A binder for this MaoC-like domain protein from Burkholderiales has to cover a chemically mixed surface made largely of loops. Nonpolar side chains lie among charged groups and exposed backbone, so burying the greasy parts risks taking polar atoms out of water without giving them new partners.

The target sequence is: MSTPVRFDDIQIGAKWRSTGRTLTEADLHDACMSSGDWHPIHADVEYARKTPLGQRIFQGSYGLHIAFGMATKFPELGNAVIAALGFSSWRYLAPLFVGDTVHVEVEIVGKRPTADGERGVVERQIKLVNQSGKVAQDGVSQTLVRRDGGLT

The starting design, a 92-residue minibinder, is: GKVTEEEIKELAKEFAKEKKDPRYDFLDSMNVKFVAETYNDPEFRKLLKAKDADGMIDFMIKKTGGQPHPDLQQYYLIFIDFYQFVDRVVDN

This is the structural model for those sequences.
Amino acid sequence: MSTPVRFDDIQIGAKWRSTGRTLTEADLHDACMSSGDWHPIHADVEYARKTPLGQRIFQGSYGLHIAFGMATKFPELGNAVIAALGFSSWRYLAPLFVGDTVHVEVEIVGKRPTADGERGVVERQIKLVNQSGKVAQDGVSQTLVRRDGGLT
Amino acid sequence: GKVTEEEIKELAKEFAKEKKDPRYDFLDSMNVKFVAETYNDPEFRKLLKAKDADGMIDFMIKKTGGQPHPDLQQYYLIFIDFYQFVDRVVDN
Repeated sequence: MSTPVRFDDIQIGAKWRSTGRTLTEADLHDACMSSGDWHPIHADVEYARKTPLGQRIFQGSYGLHIAFGMATKFPELGNAVIAALGFSSWRYLAPLFVGDTVHVEVEIVGKRPTADGERGVVERQIKLVNQSGKVAQDGVSQTLVRRDGGLT
Repeated sequence: GKVTEEEIKELAKEFAKEKKDPRYDFLDSMNVKFVAETYNDPEFRKLLKAKDADGMIDFMIKKTGGQPHPDLQQYYLIFIDFYQFVDRVVDN
């Protein structure tokens, strides 16, 4: 349970961690279907077995996709959020495999009011972390928020 | 001169401790057989001794069937760093 965030009360350094999500065969198939990227490193078990990775990997962009999805549950910005503005960076640091259990770690790393003073921009560092505690992907996103904290 | 799969596993653990960089952490899940076979290949060792990174990338692309993809090949750079570490340890 969380109190609705008011922009002026946001603390740089505030952190949150999601629950885990196990990546499945169905997720990898959907990643191929939705991206259109059917390269055998994503789609062909026998090919992948003969690479130094040893198994299929998810497209790097799928990690971005699910990390932002899981980050929507960040409780401090829920009702205050007006718009996702995008991301200024995103890095692919380690492969994602079927069977990995991932979670996101979110930290508020910046905030600024908009020029008209009516809203705020919150910057969040988002890390996609696997079952071994290793950061597989990370980046910084920008979210437009209501300055007066939204409805609740 | 050749390394075993078990030696590659142990060297990957040592390398991960030395680097302390998340980009190298996945090596504990690597295809140890492929990695050992590649290091033990005399043509690859020639490229490694010459510090020919482009040649080593091309070798690994060819060994995996010649289907390049940026998601796969970014990890070849990590493997090259690891092979350089292996060679330093094995040659000493």

All structures and changes in binding described here are predictions, not measurements. Each variant is built on the incumbent, the best design so far, and compared with it.

Q67M is predicted to strengthen binding and becomes the incumbent. In a binder loop, Gln67 lies against target Pro40 and Tyr47, its backbone hydrogen-bonding to His39 and Tyr47. Methionine keeps the packing and the His39 bond, though not the bond to Tyr47. A flexible nonpolar chain probably suits those rings better than an amide does.

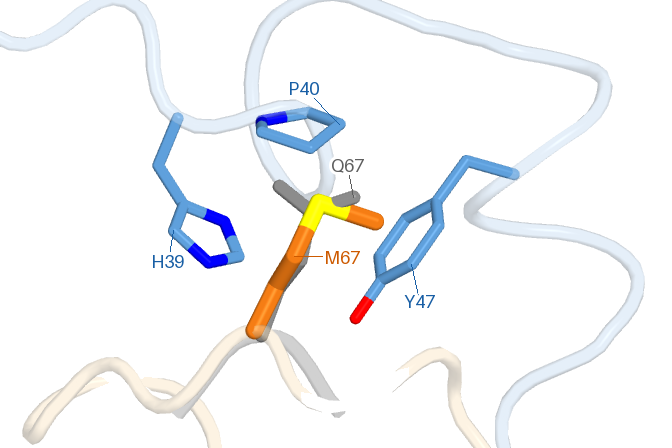
Q67M beside target His39, Pro40 and Tyr47, with the old side chain gray, the new one orange and target residues blue. Throughout, dashed lines are the polar contacts of just the one model drawn; the text goes by what most predictions agree on, which may be fewer bonds.

With D71N, predicted affinity decreases sharply. Asp71, in the binder's sixth helix, sits close to the like charge of target Asp37, but also rests against His42 and hydrogen-bonds to the Gly60 backbone. Asparagine gives up those useful contacts, and binder Thr64 and Tyr75 lose hydrogen bonds too. The carboxylate's local fit seems to outweigh any repulsion.

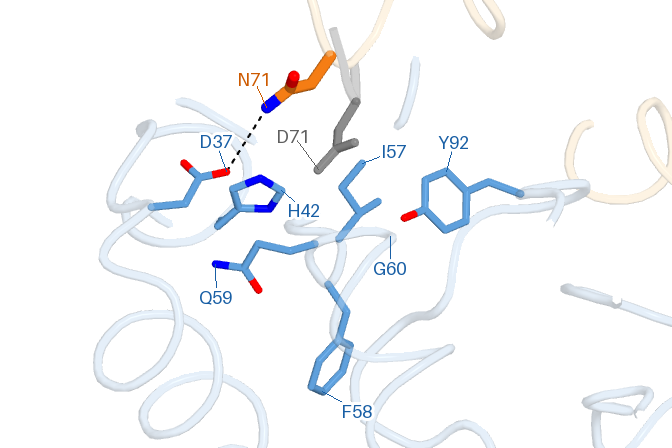
D71N with target Asp37, His42 and Gly60.

Y75L underperforms in silico. One turn along that helix, Tyr75 contacts target Leu53, Ala94 and Pro95 and hydrogen-bonds to the Ala94 backbone. Leucine still reaches Leu53 and Pro95 but loses Ala94, suggesting that this spot rewards a long side chain with a polar tip.

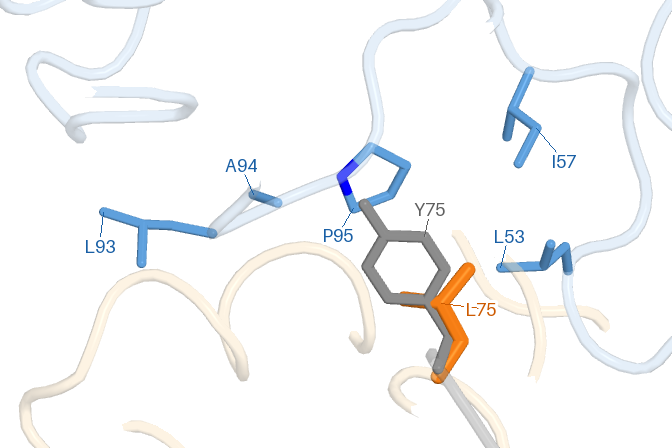
Y75L with target Leu53, Ala94 and Pro95.

F34L+Y76W ranks far worse. In the incumbent, Phe34 of the binder's third helix covers target Lys50, Thr51 and Pro52, while Tyr76 also meets Pro52. Shrinking one aromatic and enlarging the other may spoil the fit around the proline, but the variant cannot be placed reliably and neither swap can be singled out.

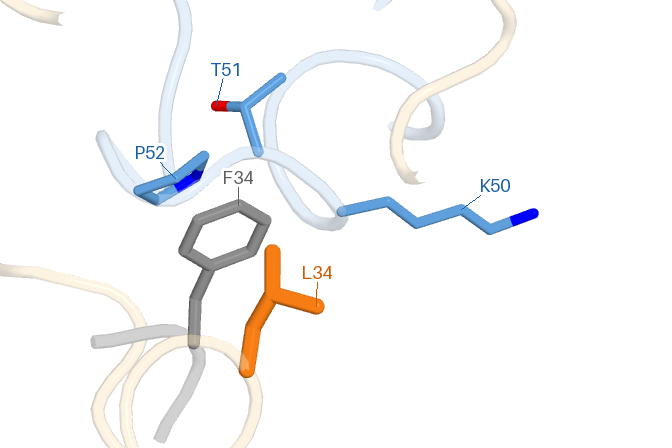
The F34L swap with target Lys50, Thr51 and Pro52.

L72A is predicted to be damaging. Leu72, in the binder's sixth helix, nestles against target Ile41 and Leu53, whereas alanine only grazes Ile41 and Ile57. Neighbouring binder Asp71 also loses His42. A methyl group is probably too small for this hydrophobic space.

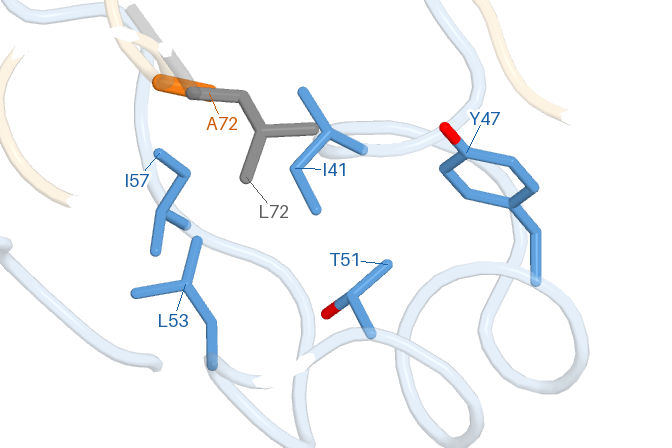
L72A with target Ile41, Leu53 and Ile57.

Q74R outperforms the incumbent in silico and replaces it. Binder Gln74 hardly reaches target Tyr92, but the longer arginine hydrogen-bonds to that strand residue's backbone. Binder Tyr75 also picks up Ile57, while Asn31 loses Gly54. Offering a donor to an exposed carbonyl is a plausible source of the gain.

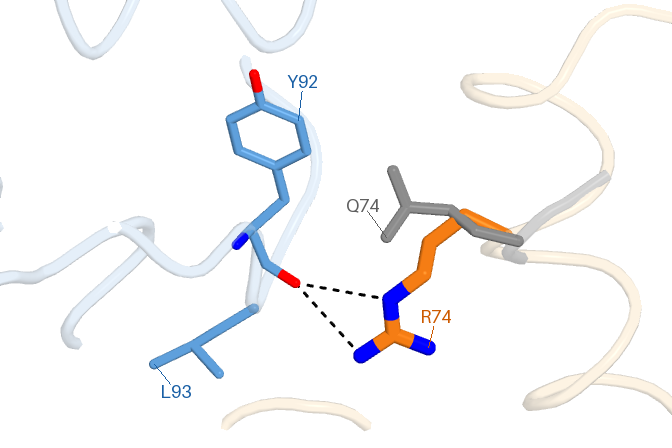
Q74R with target Tyr92 and Leu93.

S29T+D71T is predicted to weaken binding greatly. Position 29, in the binder's second helix, only skims the target as either residue. Thr71 forfeits the contacts with target His42 and Gly60, and binder Leu72 comes away from Leu53. The resemblance to D71N makes the missing aspartate the likelier cause, although the swaps come together.

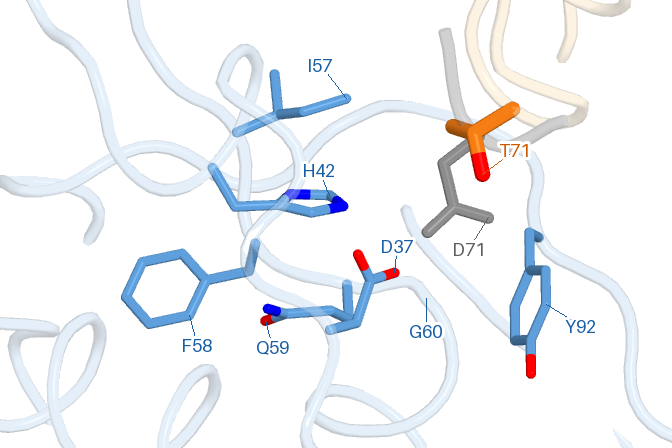
The D71T swap with target Asp37, His42, Ile57 and Gly60.

R23M+D25Y ranks worse. Both swaps lie in the binder's second helix. Met23 touches target Leu93 as arginine does, and Tyr25 keeps the contact with Lys134 while adding Asn130. The contacts do not explain the decline, though removing an acid beside a lysine could contribute.

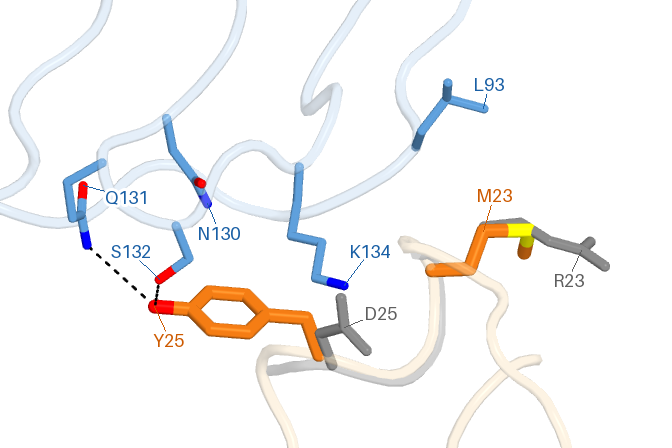
R23M+D25Y with target Leu93, Asn130 and Lys134.

For N31M+P68S, predicted affinity decreases steeply. Asn31, in a binder loop, hydrogen-bonds to the backbone of target Arg49 and Thr51 and pairs its own backbone with that of Pro52. Binder Pro68 just brushes His39. Methionine cannot replace the amide's bonds, and serine may loosen its loop, but with no dependable model of the complex these remain guesses.

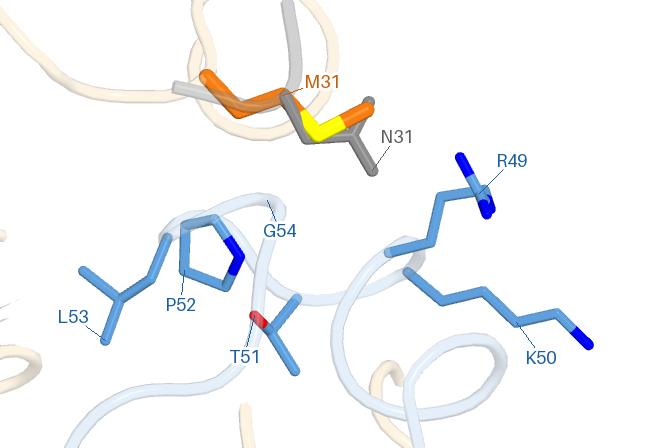
The N31M swap with target Arg49, Thr51 and Pro52.

L72Y underperforms badly in silico. Tyrosine retains target Ile41 and Leu53, adds Thr51, Pro52 and Ile57, and hydrogen-bonds to Thr51 and the Leu53 backbone. Meanwhile binder Tyr75 loses Ile57 and its bond to Ala94. The bulky ring seems to win contacts at its neighbour's expense. Taken with L72A, this suggests a space sized for leucine.

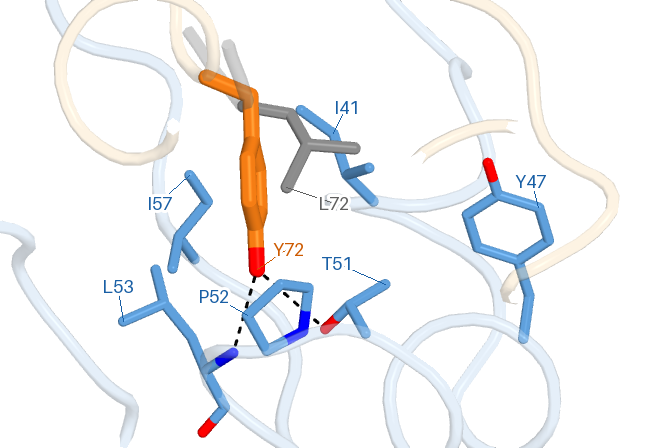
L72Y with target Ile41, Thr51, Pro52, Leu53 and Ile57.

N31Q+M67W is predicted to be very damaging. Gln31 preserves the backbone pairing with target Pro52 but loses the bonds to Arg49 and Thr51, perhaps because the extra methylene misplaces its amide. Trp67 lies against His39 and Pro40 and gives up Tyr47. Either loss could matter.

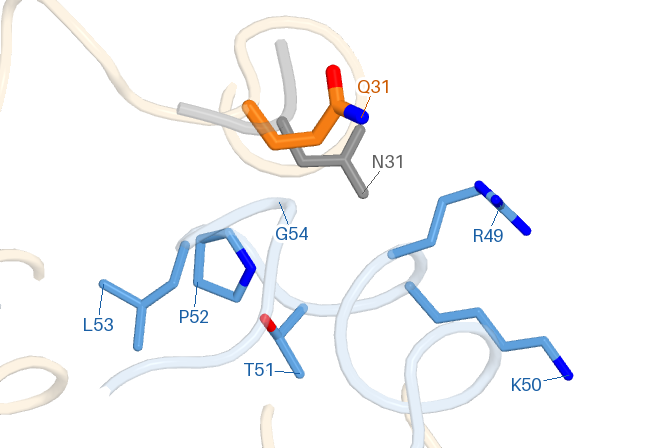
The N31Q swap with target Arg49, Thr51 and Pro52.

S29N+L72R ranks much worse, and yields no trustworthy binding geometry. Binder Ser29 has little contact to lose, whereas Arg72 would put a charge where leucine meets target Ile41 and Leu53. That mismatch is a likely cause, though it is not tested alone.

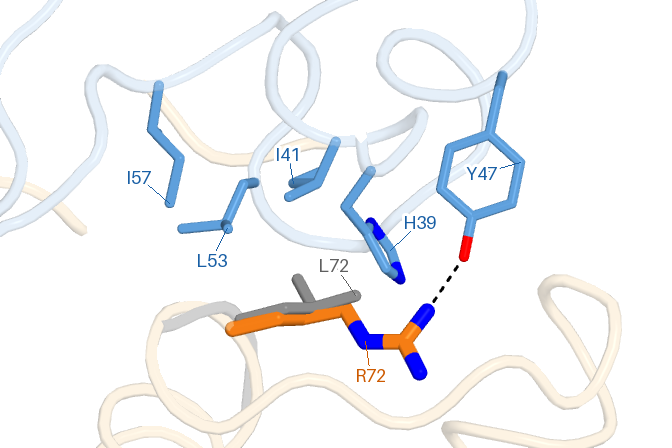
The L72R swap with target Ile41, Leu53 and Ile57.

V35I is predicted to weaken binding. Both residues, in the binder's third helix, make only glancing contact with target Pro52. Elsewhere, binder Phe26 shifts from Leu53 toward Ala94 and Tyr75 loses Ile57. The added methyl may nudge the helices, but the contacts give no clear explanation.

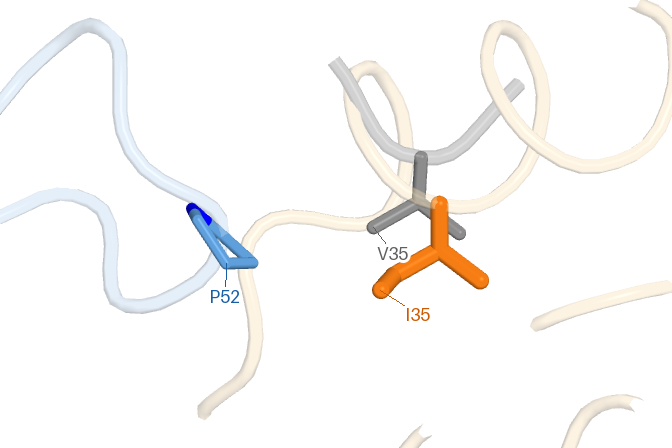
V35I with target Pro52.

With F26Y+S29Y, predicted affinity decreases by a wide margin. In the binder's second helix, Tyr26 keeps target Leu53 and Pro95 and adds Ala94, while Tyr29 reaches Phe97 and hydrogen-bonds to Asn130. Binder Tyr75 again loses Ile57. Crowding or a buried hydroxyl could be responsible, since the new contacts alone would suggest a gain.

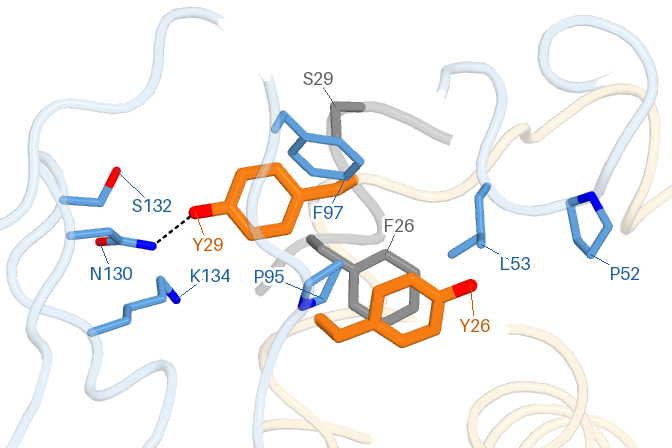
F26Y+S29Y with target Leu53, Pro95, Phe97 and Asn130.

S29T alone is predicted to be tolerated, ranking about level, so the incumbent stays. Threonine settles against target Phe97, which serine only skims, while binder Tyr75 loses Ile57. This neutral result further implicates D71T in the earlier pairing.

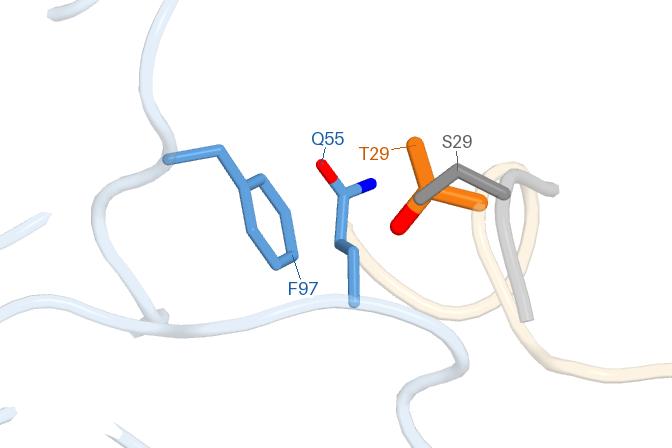
S29T with target Gln55 and Phe97.

S29T+I78T is predicted to be advantageous, and both swaps are carried forward. Thr29 again meets target Phe97, and this time Tyr75 keeps Ile57. Position 78, in the binder's sixth helix, has no persistent target contact as either residue. Since S29T alone is neutral, the gain appears to need I78T, by itself or in combination, through an effect the direct contacts do not reveal.

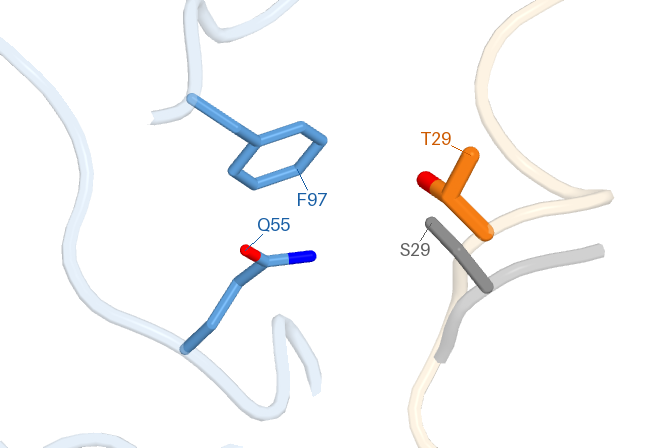
The S29T swap with target Gln55 and Phe97.

F85Y leaves predicted affinity essentially unchanged and is not kept. Further along the binder's sixth helix, neither ring makes lasting contact with the target, so the added hydroxyl has no evident partner there.

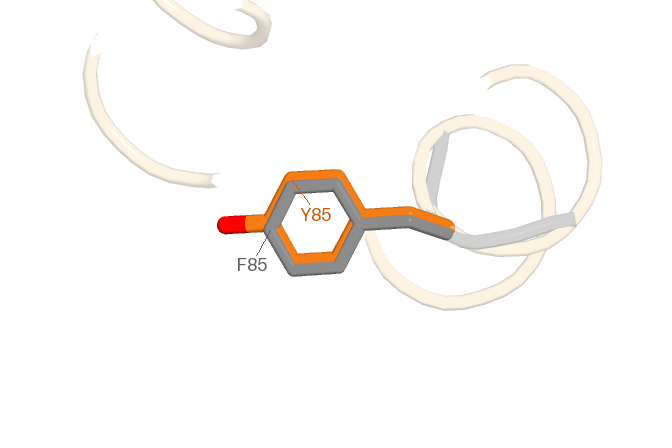
F85Y, with no target residue close enough to be drawn.

The best design overall carries Q67M+Q74R+S29T+I78T. It ranks far better than the start in silico, and its interface is modelled with confidence.

Its sequence is: GKVTEEEIKELAKEFAKEKKDPRYDFLDTMNVKFVAETYNDPEFRKLLKAKDADGMIDFMIKKTGGMPHPDLQRYYLTFIDFYQFVDRVVDN

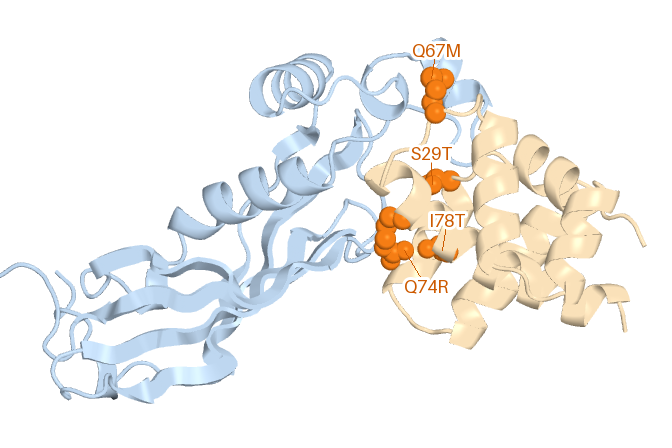
The final complex, with the target pale blue, the binder pale orange and side chains that differ from the start as orange spheres.

For this target, the predictions favor a well-fitted nonpolar centre surrounded by hydrogen bonds to backbone. The binder's sixth helix supplies Leu72 for target Ile41 and Leu53, Tyr75 for the patch around Ala94 and Pro95, Asp71 for His42 and Gly60, and Arg74 as a long donor to the Tyr92 backbone. Flexible, nonpolar Met67 suits target Pro40 and Tyr47. Binder Asn31, a short amide for the Arg49 and Thr51 backbone, and the aromatics Phe34 and Tyr76 around Pro52 also look worth keeping, although they are changed only in paired swaps. Threonines at binder positions 29 and 78 are favored together.

The predictions argue against making binder position 72 much smaller, bulkier or charged, shortening Tyr75, enlarging Val35, or neutralizing Asp71 merely because target Asp37 is near. They also discourage adding large aromatics just to gain contacts, since on this surface the variants that do so all rank worse.